User: The starting design is a nanobody against small ribosomal subunit protein uS8c from Gnetum parvifolium. How does it sit on this target?

Target: MDTITNLITSIKNAYMVKKQTVRVNATRINENFGRILLQEGFIRNIREHKDGQKFFLIFTLKYRKRGEKIITLKRISRPGWRIYSDFPKIPKVLGGMGIVILFTSQGIMTDREARKKKIGGELLCFVW

Starting nanobody: EVQLVESGGGLVQAGGSLRLSCVASGITISDDILAWYRQPPGNERDWVATIVEDITKYADSVKGRFTVSRDNAKNTLYLQMNSLEPEDTATYYCWDLDYNIWGQGTLVTVSS

Folding the sequences together gives this model.
Amino acid sequence: MDTITNLITSIKNAYMVKKQTVRVNATRINENFGRILLQEGFIRNIREHKDGQKFFLIFTLKYRKRGEKIITLKRISRPGWRIYSDFPKIPKVLGGMGIVILFTSQGIMTDREARKKKIGGELLCFVW
Amino acid sequence: EVQLVESGGGLVQAGGSLRLSCVASGITISDDILAWYRQPPGNERDWVATIVEDITKYADSVKGRFTVSRDNAKNTLYLQMNSLEPEDTATYYCWDLDYNIWGQGTLVTVSS
């Protein structure tokens, strides 16, 4: 979970200073999380970047027409208090306009995917 | 122990008003993502309204008639329901996403 917290913080900080991109380590978790953000339309692009022997992911951030951020991220589960849900108890938040990202036995996925697969997991983050 | 407790339900005639309360204990809800849902008799639980920070959102069926709010000093979520219709008859639940907990519900019956 330290990896997810670091990722969320990196994205929030990049938005706060109005960066066009954010660079994160090329881990499976960061890639899967970033892929969800891309699929859901919260970021514009993901590309790989090699710096020396190390690989990084570059997320291209989205902003509204007036430079306002398009995305808000809030961590749900935290090291001192983990938050879980069984499959049938994950309701749509904001009438379906936001997403909850879960860590499940089958990997990181959205509340929509978890519902479809009929599995529960740890509630990592709400994105809206 | 962490609890959400709804109250304020009852029987009301069409066109009437009710204010529902959801009191939280064991947690502080001031920064939480909070929502109201309702379950009409014999039906699934439907989303009614959400409050996040200063942003509120409503289902189309209640927009303009219902108002969600919170009082951080009382650790309480509210739903003001005006111009009630028989179709609003349901058990109303509050939900806190940050802890993924539900209240036990309060029944609202709107008679014609």
């Amino acid at each position: 979970m330290d990896t997810i917290t670091n990722l969320i913080t990196s994205i929030k900080n990049a938005y706060m200073v109005k960066k066009q991109t954010v660079r994160v380590n090329a881990t499976r978790i960061n890639e899967n999380f970033g892929r969800i953000l891309l699929q859901e339309g919260f970021i514009r692009n993901i590309r790989e970047h090699k710096d020396g022997q190390k690989f990084f992911l570059i997320f291209t951030l989205k902003y509204r027409k007036r430079g306002e951020k398009i995305i808000t991220l809030k961590r749900i589960s935290r090291p001192g208090w983990r938050i879980y849900s069984d499959f049938p108890k994950i309701p749509k938040v904001l009438g379906g306009m936001g997403i909850v990202i879960l860590f499940t036995s089958q990997g990181i996925m959205t509340d929509r995917e978890a519902r479809k697969k009929k599995i529960g997991g740890e509630l990592l983050c709400f994105v809206w | 122990e962490v609890q959400l407790v709804e109250s304020g339900g009852g029987l009301v005639q069409a066109g009437g008003s009710l204010r529902l309360s959801c009191v939280a204990s064991g947690i502080t809800i001031s920064d939480d993502i909070l929502a109201w849902y309702r379950q009409p008799p014999g039906n699934e639980r439907d989303w009614v309204a959400t409050i996040v920070e200063d942003i509120t959102k409503y289902a189309d069926s209640v927009k303009g008639r219902f108002t969600v709010s919170r009082d951080n000093a009382k650790n309480t979520l509210y739903l003001q329901m005006n111009s009630l219709e028989p179709e609003d008859t349901a058990t109303y639940y509050c939900w806190d996403l940050d802890y993924n907990i539900w209240g036990q519900g309060t029944l609202v019956t709107v008679s014609s």

Reply: Its CDR3 lies across a largely hydrophobic surface. With each chain numbered sequentially, without an antibody scheme, binder Trp95 and Leu97 share the target's Val93, Tyr99 meets target Trp81, and Asp98 forms a salt bridge with target Lys74. CDR1 reaches the target's Lys74 and Phe126, CDR2 covers its Leu94 and Trp128, and framework aromatics line its Pro91 to Gly95 loop.

All structures and binding changes here are computed, not measured.

User: Would V52L+E53D+I55N be a gain or a loss for binding?

Reply: A large predicted loss. Beforehand, binder Val52 rests on target Trp128, Ile55 grazes it, and Glu53 has no lasting contact. The variant cannot be placed reliably on the target, and no single substitution can be blamed.

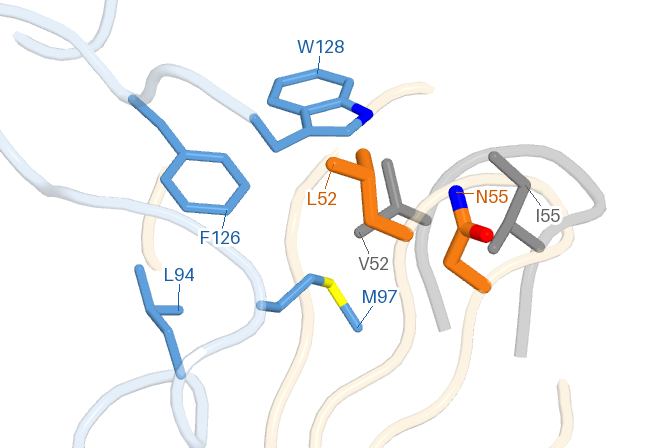
V52L and I55N near target Leu94, Phe126 and Trp128, with old side chains gray, new ones orange and target residues blue. In every panel, a dashed line is a polar contact in that particular model; the text goes by what most predictions agree on, which may be fewer bonds.

User: With T50F, would you expect a stronger or weaker binder?

Reply: Weaker, by prediction. Binder Thr50 touches target Leu94; phenylalanine keeps that contact and also reaches target Phe126. The ring may be too bulky here despite its extra reach.

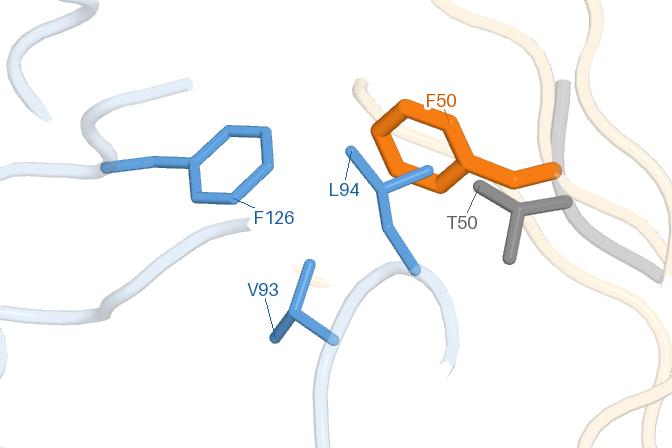
T50F beside target Val93, Leu94 and Phe126.

User: Is K57I+W95M+L97V+Y99A beneficial, detrimental or neutral?

Reply: Strongly detrimental, as modelled. The original side chains cover much of the site, including target Leu94, Pro91, Val93 and Trp81, and no dependable binding arrangement emerges without them. Shrinking several CDR3 residues together probably removes too much hydrophobic surface.

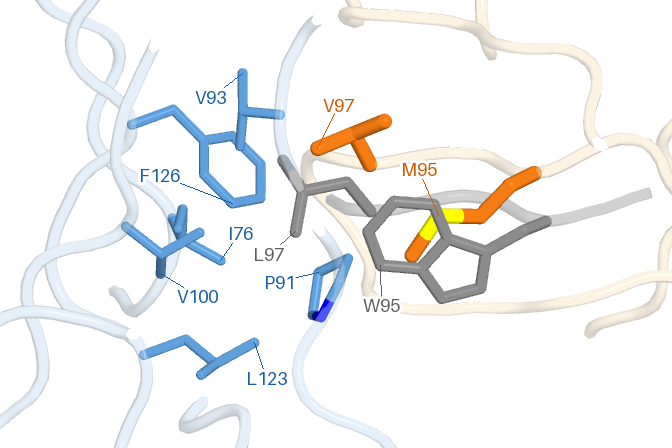
L97V and W95M among target Ile76, Pro91, Val93 and Phe126.

User: Say what I33V does to the interaction.

Reply: It is predicted to tighten it, and this variant becomes the running best. Binder Ile33 contacts target Lys74 and Phe126, whereas valine keeps only Phe126. Being a carbon shorter may relieve crowding beside the lysine.

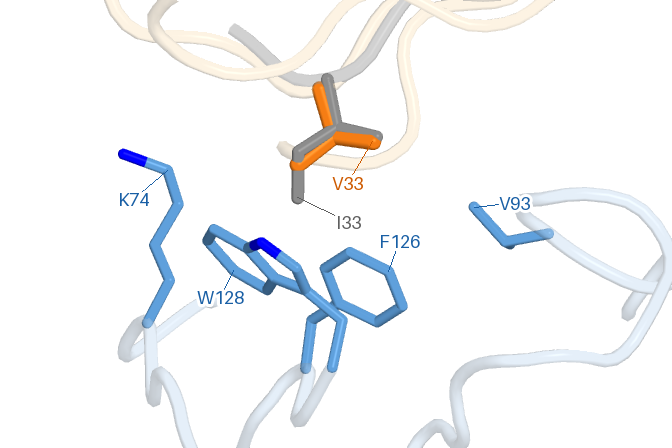
I33V with target Lys74, Phe126 and Trp128.

User: Does V52L improve the fit at the interface?

Reply: No, computed binding worsens. Both valine and leucine lean on target Trp128, so the contacts do not explain the difference.

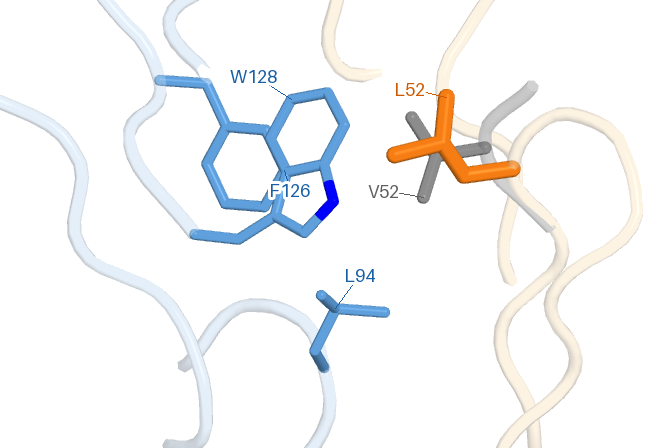
V52L near target Leu94, Phe126 and Trp128.

User: Relative to the running best, is V52L+I55Q+Y99F+N100H tighter or looser?

Reply: Tighter in the prediction, so all four substitutions carry forward. Binder Leu52 adds target Phe126, Gln55 settles against target Trp128, and Phe99 stays on target Trp81.

Binder His100 gives up asparagine's hydrogen bond to the target's Tyr84 backbone, keeps the one to Ser85 and the contact with Leu123, and spreads over Ile83, Lys89 and Ile90. Binder Trp102 gains a hydrogen bond to the target's Lys89 backbone, while Leu97 leaves target Val100. Histidine's broad, polar ring plausibly helps, but its effect is not isolated.

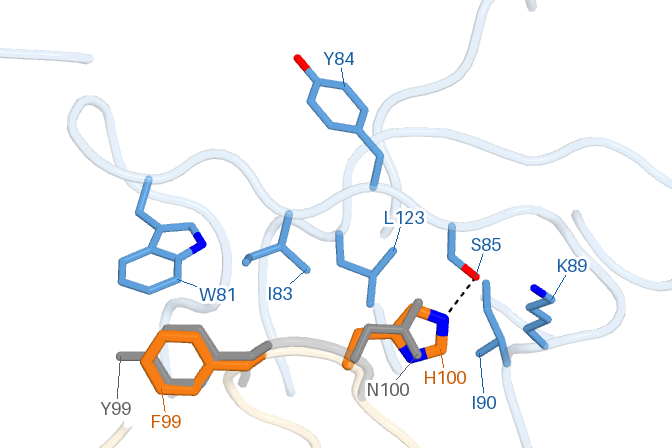
N100H and Y99F with target Trp81, Ile83, Ser85 and Lys89.

User: Is L52V+Q55T+F99Y+H100N a gain or a loss?

Reply: A predicted loss. Binder position 52 lets go of target Phe126, and position 55 of target Trp128. Asn100 recovers the bond to target Tyr84 but lacks histidine's wider contacts, and binder Trp102 loses its hydrogen bond. New contacts from binder Glu53 to target Trp128 and binder Leu97 to target Val100 apparently do not compensate.

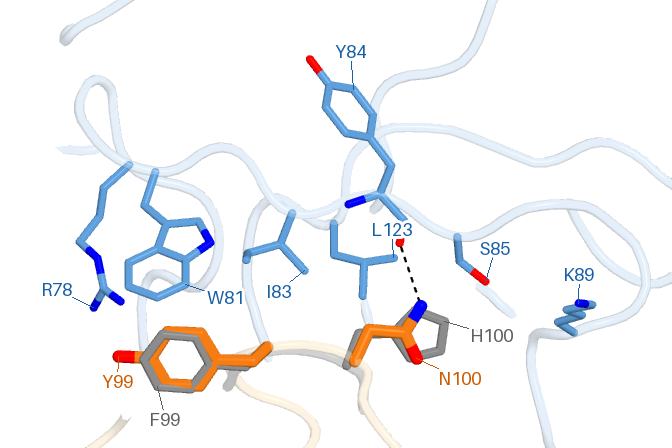
H100N and F99Y with target Arg78, Trp81, Tyr84 and Ser85.

User: Would Q55N+F99Y+H100N make a stronger or weaker binder?

Reply: Much weaker, as computed. Binder Asn55 and Tyr99 still meet target Trp128 and Trp81, respectively. Asn100 again trades histidine's contacts around target Ser85 for the Tyr84 backbone bond, and binder Trp102 loses its bond to target Lys89. The contacts leave unclear why this drop is so large.

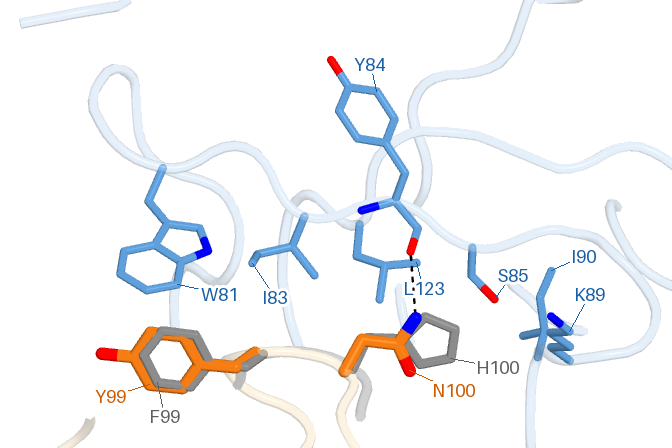
H100N and F99Y beside target Trp81, Tyr84, Lys89 and Ile90.

User: Choose a label for D31N+L52M+K57F: beneficial, detrimental or neutral.

Reply: Beneficial by prediction, making this the running best. Binder Asn31 keeps the backbone hydrogen bond with target Lys74. Met52 adds target Leu94 to Phe126 and Trp128, while Phe57 spans target Leu94 and Trp128, where lysine met only Leu94. A flexible methionine and an aromatic ring may cover this hydrophobic patch more fully, though the credit belongs to the set.

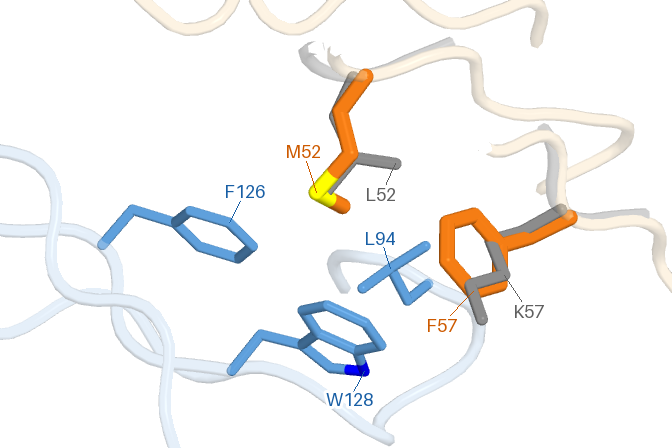
L52M and K57F with target Leu94, Phe126 and Trp128.

User: What does L97R do to the interaction?

Reply: It is expected to loosen it greatly. Binder Leu97 nestles among target Ile76, Val93 and Phe126; with arginine, the nanobody finds no convincing placement. A long, charged side chain is probably costly to bury in that nonpolar pocket.

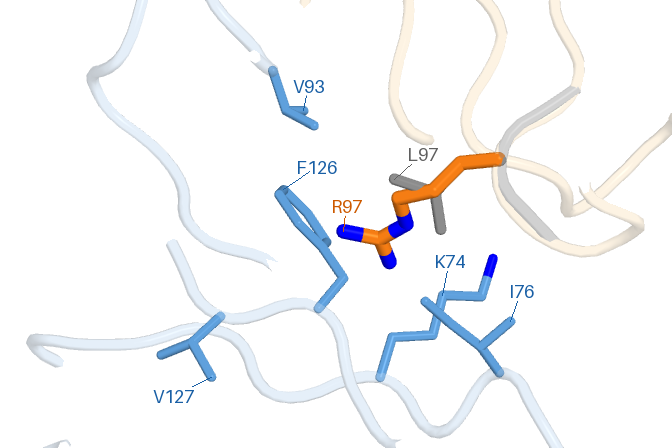
L97R, laid onto the earlier design's pose, among target Lys74, Ile76, Val93 and Phe126.

User: Does I27V improve complementarity?

Reply: No, predicted binding is about unchanged, and Ile27 stays. Either side chain only brushes target Trp81, so there seems little to gain or lose by trimming it.

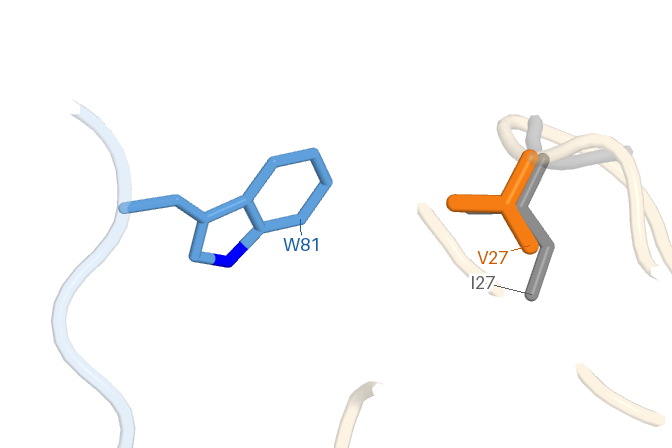
I27V near target Trp81.

User: Is the T50N variant tighter or looser than the running best?

Reply: Looser, as modelled. Both residues contact target Leu94. Threonine's compact shape and methyl group may suit that leucine better than either a polar amide or the bulky phenylalanine.

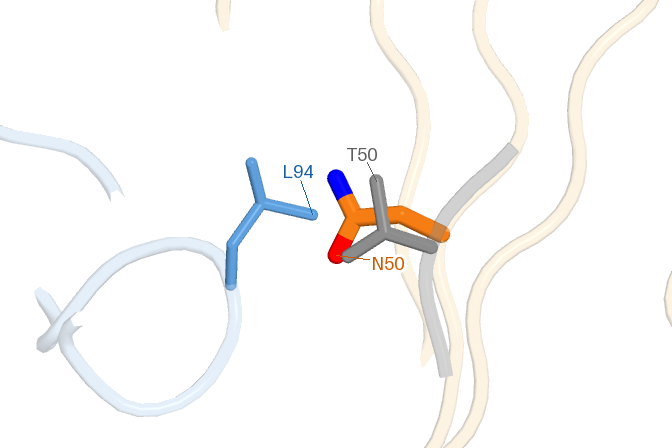
T50N beside target Leu94.

User: Would Q55S+F99Y+H100N bring a gain or a loss?

Reply: A computed loss. Binder Gln55 now only skims target Trp128, and serine makes no consistent contact. Tyr99 stays on target Trp81, but Asn100 covers less of the target than histidine. Binder Trp102 also loses its hydrogen bond, and Asp98 sits less snugly against target Lys74.

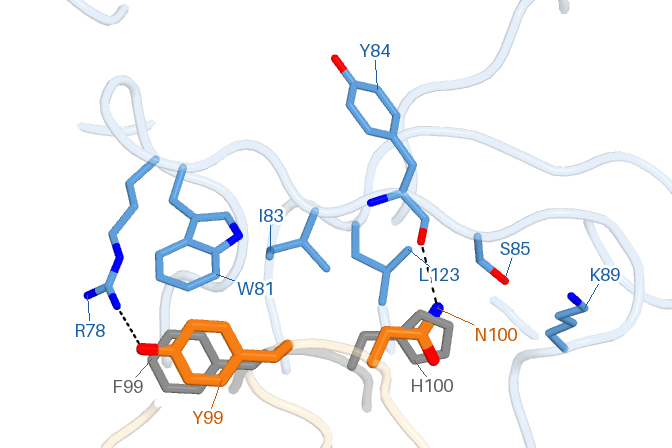
H100N and F99Y near target Trp81, Tyr84, Ser85 and Leu123.

User: With M52L+F99Y+H100N, is the binder stronger or weaker?

Reply: Weaker in the prediction. Binder Leu52 misses target Leu94, and the histidine contacts and Trp102 bond disappear as before. Every variant restoring Tyr99 and Asn100 fares worse, which supports keeping Phe99 with His100. The contacts point toward histidine, but the two never change separately.

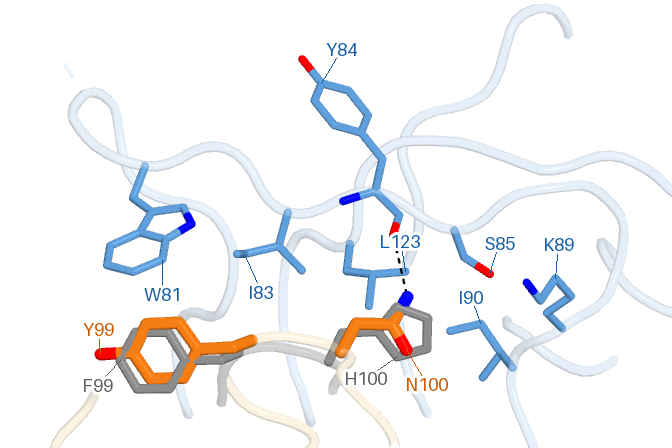
H100N and F99Y among target Trp81, Ile83, Lys89 and Ile90.

User: Would you label L97I beneficial, detrimental or neutral?

Reply: Detrimental to predicted binding. Leucine reaches target Ile76, Val93 and Phe126, while isoleucine retains only Phe126. The two are equal in size, so branching nearer the backbone probably leaves the pocket poorly filled.

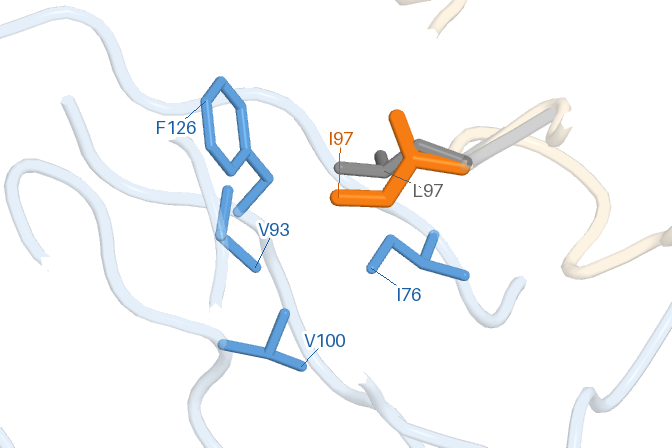
L97I with target Ile76, Val93 and Phe126.

User: How does I27Y+L97Y+F99Q affect the interaction?

Reply: It loosens the modelled interaction sharply. Binder Leu97 starts in its pocket, with Phe99 against target Trp81 and Ile27 at that ring's edge; afterwards, no trustworthy complex emerges. Tyrosine may overfill the pocket and glutamine removes an aromatic partner, but their effects cannot be separated.

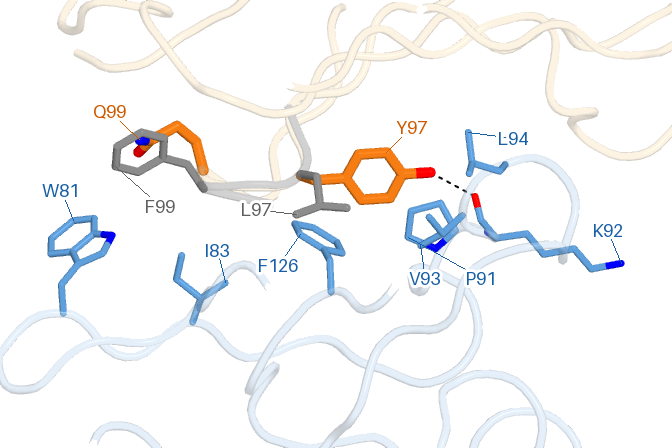
L97Y and F99Q near target Trp81, Val93 and Phe126.

User: Does W95F improve the fit?

Reply: No, predicted binding becomes far worse. Binder Trp95 bridges target Pro91 and Val93, whereas the smaller ring reaches only Pro91. Binder His100 leaves target Ile90 and takes over the hydrogen bond to the target's Lys89 backbone from binder Trp102. This suggests that the larger indole also helps position its neighbours.

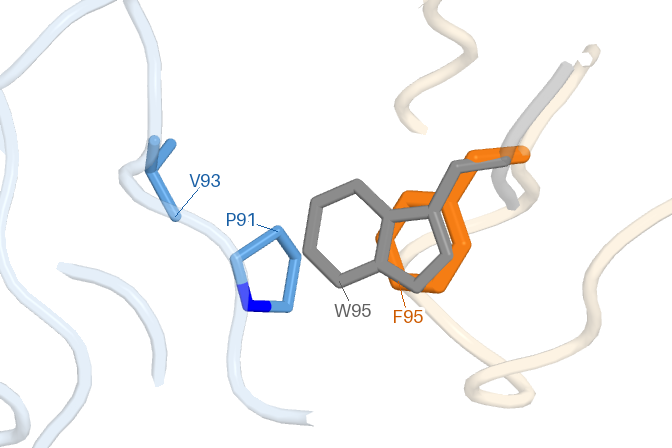
W95F beside target Pro91 and Val93.

User: Which design is best overall, and what does this target want from a binder?

Reply: The best carries D31N+I33V+V52M+I55Q+K57F+Y99F+N100H. It is predicted to bind far better than the start, with a confidently modelled interface.

Its sequence: EVQLVESGGGLVQAGGSLRLSCVASGITISNDVLAWYRQPPGNERDWVATIMEDQTFYADSVKGRFTVSRDNAKNTLYLQMNSLEPEDTATYYCWDLDFHIWGQGTLVTVSS

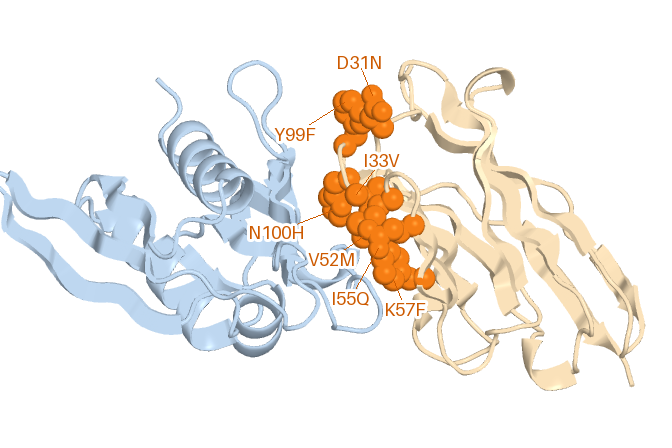
The whole final complex, with the target pale blue, the binder pale orange and side chains that differ from the start as orange spheres.

The predictions favor a closely fitted hydrophobic core: binder Trp95 over target Pro91 and Val93, and Leu97 among target Ile76, Val93 and Phe126. Nearby, they prefer compact residues, binder Val33 and Thr50. As parts of combined changes, they favor Met52 and Phe57 across target Leu94 and Trp128, Phe99 against target Trp81, and His100 beside target Ser85. The binder's framework Tyr37, Trp47 and Trp102 and its Asp98 salt bridge also line the interface, though no variant tests them.

They disfavor charge or altered branching at binder position 97, a smaller ring at 95, a bulky ring or an amide at 50, and a joint return to Tyr99 and Asn100. On this target, predicted binding depends on matching side-chain shape as well as on covering nonpolar surface.